# Side-chain requirements of a minibinder against Lacinutrix PhoE

A polar protein surface poses a difficult chemical problem, because a binder must repay the cost of stripping water from every charged or hydrogen-bonding group it covers. The site examined here, on the broad specificity phosphatase PhoE from Lacinutrix, consisted largely of loops, with acidic, basic and amide side chains interspersed with aromatic rings.

The target sequence, possibly a single domain of the enzyme, was: MKKLIILLSIFTTFSCLKAQNNNEDDKKITTTTYYIVRHAEKDNKPANNPKLLPEGKLRALNYAKYFKNIELDAIYSTDFTRTKNTALPTAKSKNLKTIIYNAFEIDYNKFKDETKGKTIFIVGHSNTISDFANNIIGTKEYNEIDETVYNNMYIVSITDKKINHQLKTID

The starting minibinder, 73 residues long, was: SLELIYEYFLRYLRRQQARLERAGEAEGPEGRFVRWAIRHFERRFRRFRAGELSEAEKAHDRDTISKVLRIDH

All structures and effects were computed rather than measured, with each outcome resting on how a structure prediction model scored the interface. Each step was compared with the parent sequence, the best design up to that point.

## 1. F33W

Binder F33, in helix 2, lay against target F104 and was enlarged to tryptophan. Predicted binding was far weaker, and the mutation was discarded. The variant could not be placed reliably, perhaps because the indole was too bulky for a space that suited a phenyl ring.

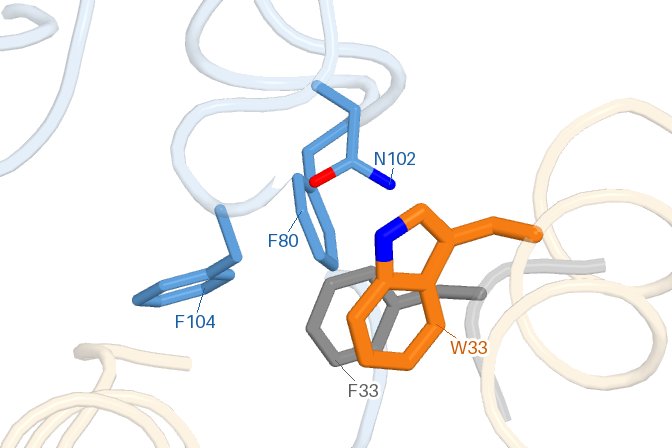
F33W beside target F80, N102 and F104, with the old side chain in gray, the new one in orange and target residues in blue. In every panel, a dashed line is a polar contact in that particular model; the text goes by what most predictions agree on, which may be fewer bonds.

## 2. V68F+I71V

Binder V68, in helix 3, touched target F104, while I71, in the following loop, touched target H125. Computed binding went down when both were mutated, so the parent sequence stood. No dependable binding mode emerged. Crowding at position 68 or lost packing at 71 could have been responsible.

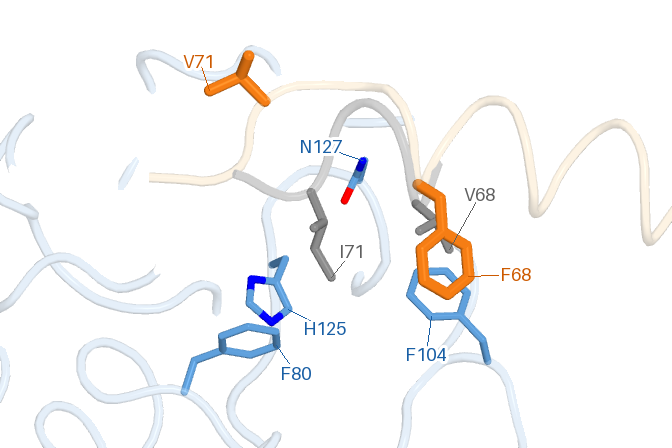
V68F+I71V overlaid on the earlier design's pose, with target F80, F104, H125 and N127.

## 3. K67H+V68I

Both of these helix 3 residues rested on target F104, and binder K67 also formed a salt bridge with target D131 and a backbone hydrogen bond to target N127. The calculation strongly disfavored the pair, which was dropped. Its geometry was uncertain. A short, mostly neutral histidine would struggle to keep the salt bridge, although the larger isoleucine may also have interfered.

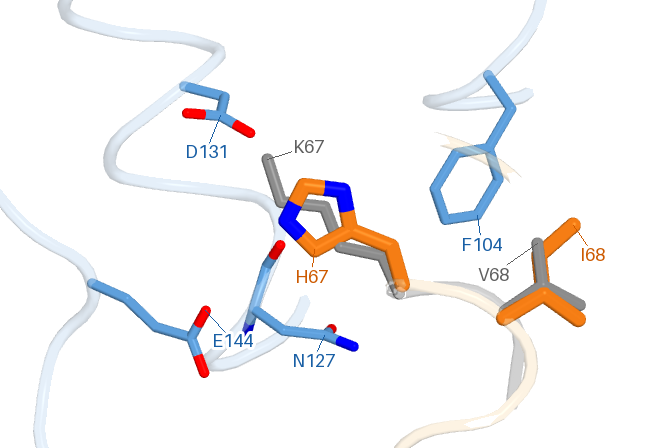
K67H+V68I with target F104, N127, D131 and E144.

## 4. E30D+D63Y

Binder E30, in helix 2, leaned on target N48, and D63, in helix 3, sat near the like charge of target D131. The double mutation was predicted to be severely damaging and was rejected. With no trustworthy complex, the effect of shortening one side chain could not be separated from that of enlarging the other.

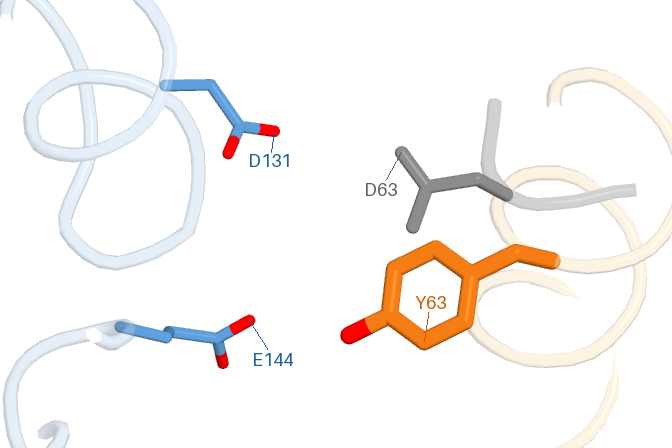
D63Y superimposed on the earlier design's pose, with target D131 and E144.

## 5. D72E

Binder D72, in the terminal loop, formed a salt bridge with target R82 and was lengthened by one methylene group. Predicted binding was essentially unchanged, and the parent sequence was retained. Glutamate held no persistent target contact, which suggested that the original ion pair contributed little.

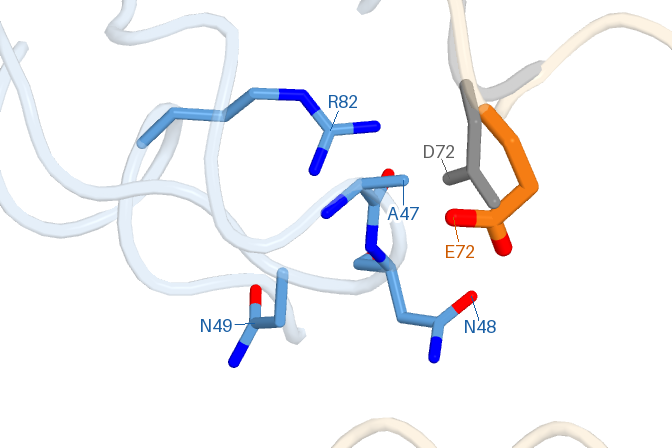
D72E with target A47, N48, N49 and R82.

## 6. R32F+R70K

Two binder arginines were replaced: R32 in helix 2, paired with target D79 but close to the positive target K84, and R70 in helix 3, paired with target E144. The variant was far inferior by the score and was set aside. Its placement was unresolved. Phenylalanine cannot form a salt bridge and lysine has less reach than arginine, so either mutation could have contributed.

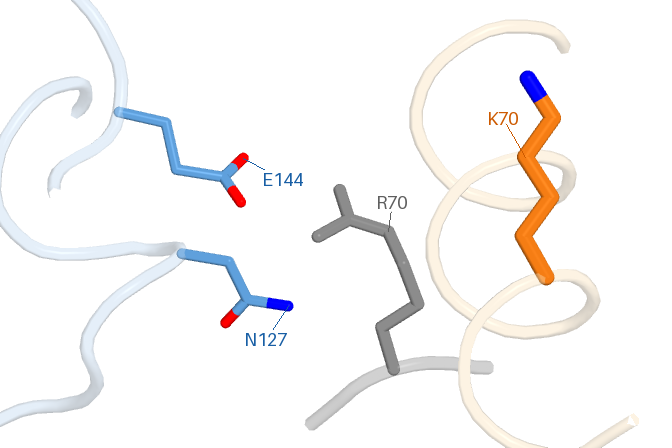
R70K laid over the earlier design's pose, with target N127 and E144.

## 7. E30H+W36Q

In helix 2, binder E30 touched target N48, while W36 covered target N102, F104 and E105 and hydrogen-bonded to the last. Replacing both sent computed binding sharply down, and neither mutation was kept. No reliable arrangement was found. Loss of the broad indole surface was a plausible cause, though histidine was never tested alone.

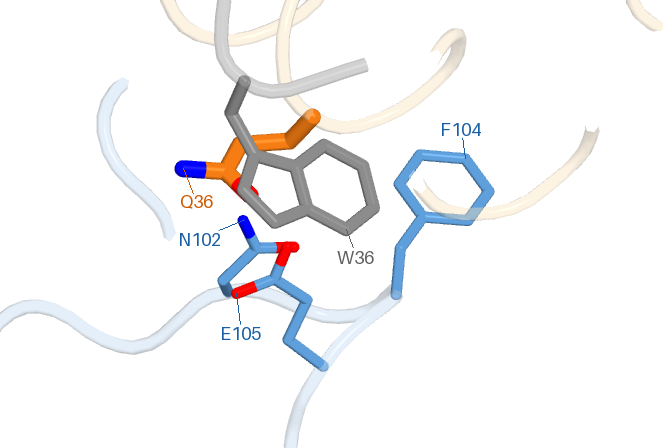
W36Q with target N102, F104 and E105.

## 8. R32K

Binder R32, the salt-bridge partner of target D79, was here changed alone, with its charge conserved. Predicted binding was weaker, so arginine stayed. The complex was too uncertain to assign contacts, but charge alone was apparently insufficient, and the reach or forked hydrogen bonding of the guanidinium group may have mattered.

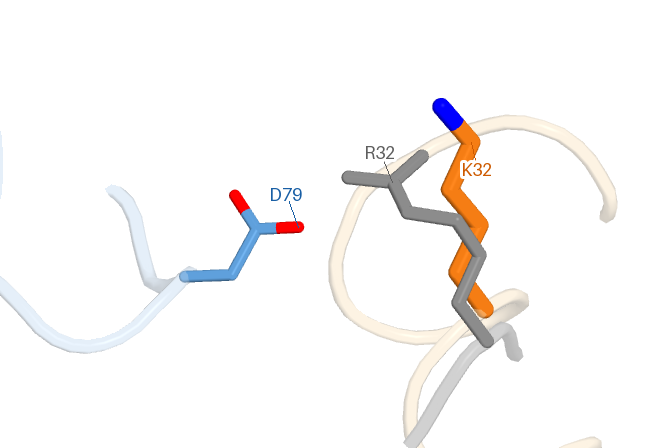
R32K with target D79.

## 9. E30M

Binder E30, lying against target N48, was exchanged for methionine. The calculation strongly favored this mutation, and it entered the parent sequence. M30 kept the contact with N48 and also reached target F80. Nearby, binder L20 came to rest on N48, and binder P29 shifted from target D79 to N49. A flexible, nonpolar chain probably suited the aromatic neighbor while avoiding the cost of desolvating a carboxylate.

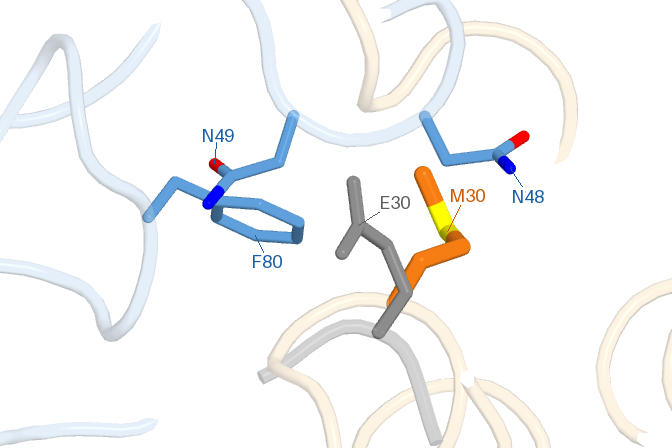
E30M with target N48, N49 and F80.

## 10. D72N

In the new parent sequence, binder D72 hydrogen-bonded through its backbone to target R82. Conversion to the amide was predicted to be advantageous and was carried forward. N72 formed hydrogen bonds to R82 and to the main chain of target A47, while its own backbone bonded to target K42. Unlike aspartate, asparagine can donate as well as accept side-chain hydrogen bonds, which may have suited these mixed partners.

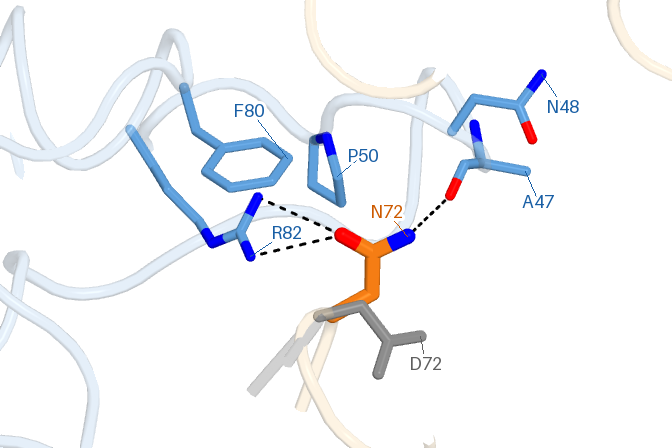
D72N with target A47, N48, P50, F80 and R82.

## 11. K67Q

Glutamine replaced binder K67, which lay across target F104 and N127, bonded to N127 through its backbone and paired with target D131. Computed binding went down, and lysine was retained. Q67 preserved the F104 contact and the backbone bond but lost the salt bridge and the packing against N127. Although neighboring contacts also rearranged, the missing positive charge was the simplest explanation.

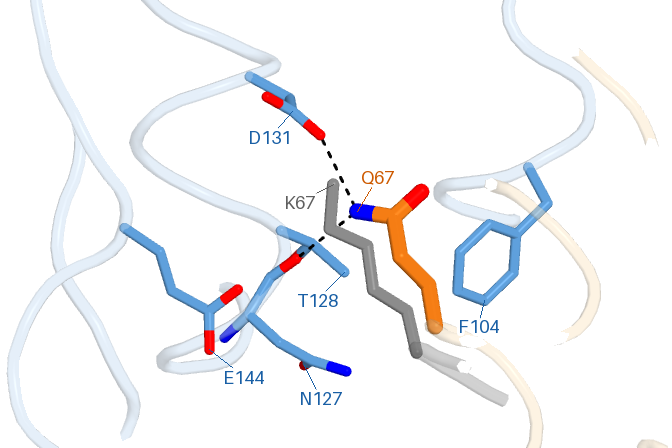
K67Q with target F104, N127, T128, D131 and E144.

## 12. R19Y+M30I

Binder R19, in helix 1, hydrogen-bonded to target N48, and binder M30 touched target N48 and F80. With both mutated, predicted binding was much weaker, and the pair was abandoned. Y19 only grazed N48, and binder L20 and E25 lost hold of it too, whereas I30 still met target N48, N49 and F80. Disruption around N48 was a likely cause, but could not be assigned to either mutation.

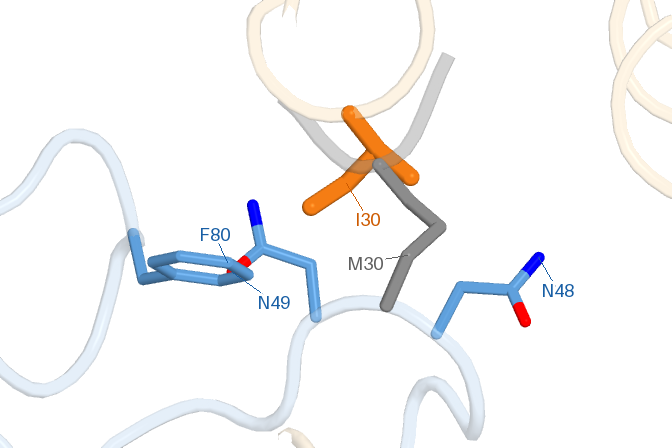
M30I with target N48, N49 and F80.

## 13. R19Q+R32Y

This step altered binder R19, bonded to target N48, together with binder R32, paired with target D79. By the score the result was markedly inferior, leaving the parent sequence in place. Neither new side chain engaged the target consistently. Binder N72 gained contacts with N48, but these apparently could not make up for the lost arginine interactions.

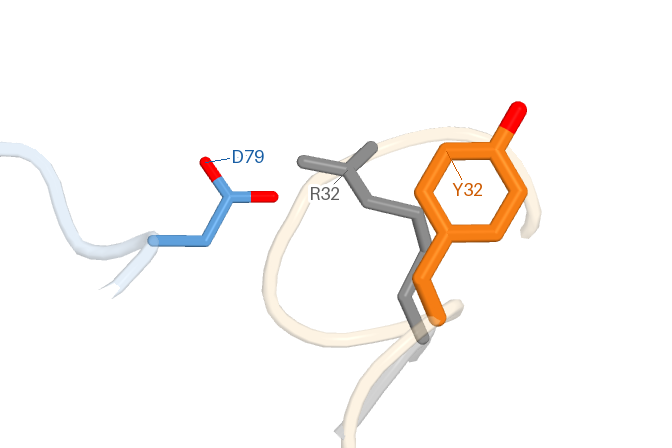
R32Y with target D79.

## 14. L20F+D63S

Binder L20, in helix 1, rested on target N48, while binder D63 remained near the negative target D131. The calculation disfavored mutating the two together, and the variant was not adopted. F20 still touched N48, and S63 made no lasting contact. The like-charge pairing disappeared and binder R43 gained a salt bridge with target E105, so the contacts did not explain the decline.

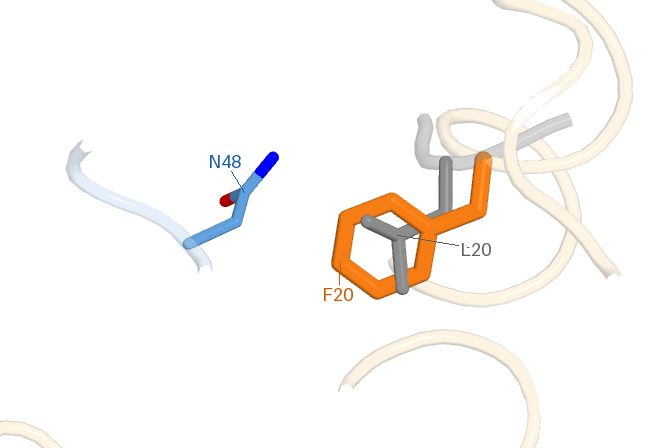
L20F with target N48.

## 15. I71P

Proline replaced binder I71, which by now nestled among target F80, F104 and H125 and made a backbone hydrogen bond to target R82. The mutation was predicted to be highly damaging and was discarded. No credible complex resulted. Proline lacks an amide hydrogen, constrains the backbone and projects less far, so it may have disturbed both loop shape and packing.

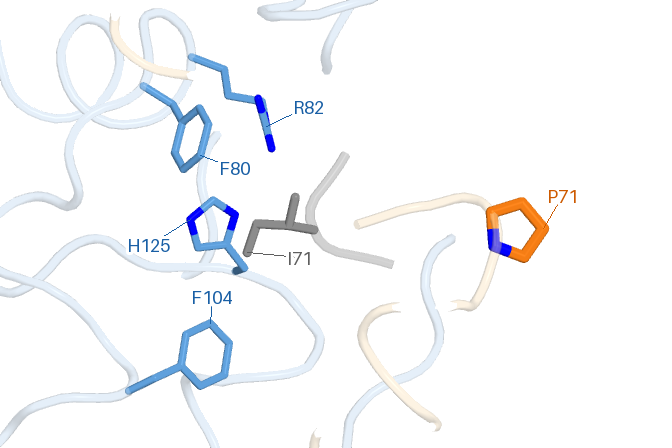
I71P placed on the earlier design's pose, with target F80, R82, F104 and H125.

## 16. Q16K+H73Q

Binder Q16, in helix 1, had no stable target contact. The binder's terminal H73 touched and hydrogen-bonded to target E147, and its backbone bonded to target R38. Computed binding went up, and both mutations were kept. K16 formed a hydrogen bond to target N48, while Q73 merely brushed target R38, H39, K42, S126 and E147. The new bond may have outweighed the losses at the terminus, but neither mutation was tested separately.

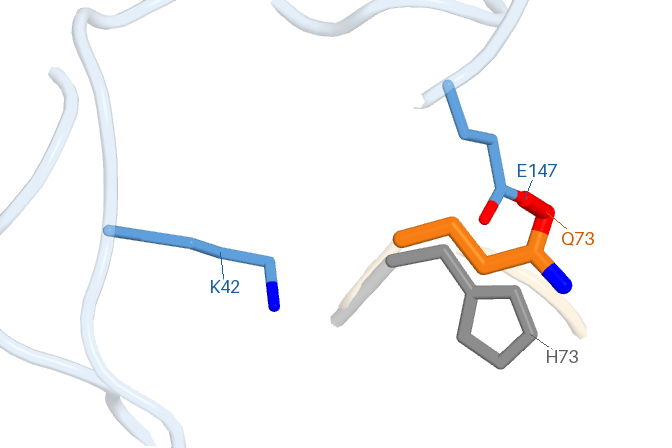
H73Q with target K42 and E147.

## The final design and the demands of the site

The best design carried Q16K+E30M+D72N+H73Q. Its interface was confidently modelled, and its predicted binding was far stronger than that of the starting design.

Its sequence was: SLELIYEYFLRYLRRKQARLERAGEAEGPMGRFVRWAIRHFERRFRRFRAGELSEAEKAHDRDTISKVLRINQ

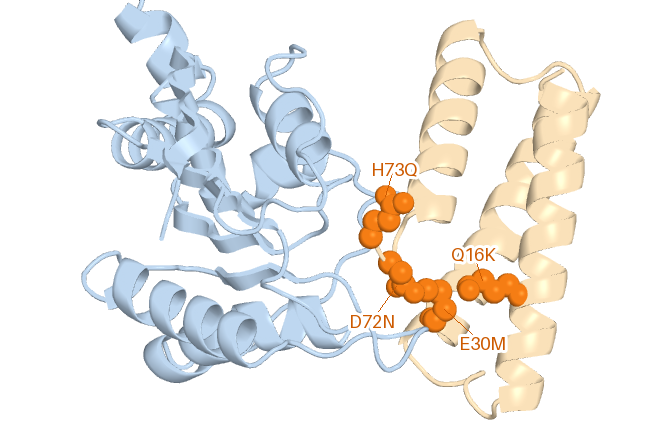
The whole final complex, with the target in pale blue, the binder in pale orange and side chains that differ from the start as orange spheres.

The predictions favored a nonpolar center over target F80 and F104, built from binder P29, M30, F33, W36, T64, V68 and I71. Single mutations supported methionine over glutamate at position 30, phenylalanine over tryptophan at 33, and isoleucine over proline at 71. The case for W36 and V68 rested on their contacts and on paired mutations.

Around that center, the calculation preferred arginine at binder position 32 for target D79, lysine at 67 for target D131, and a neutral amide at 72 for target A47 and R82. Binder K16, L20, E25 and M30 surrounded target N48, while binder R43 and R70 paired with target E105 and E144, although neither arginine was tested alone. The predictions argued against extra bulk at 33, proline at 71, and the replacement of R32 or K67, with even lysine disfavored at 32. Both variants that removed binder R19 also fared poorly, though each carried a second mutation.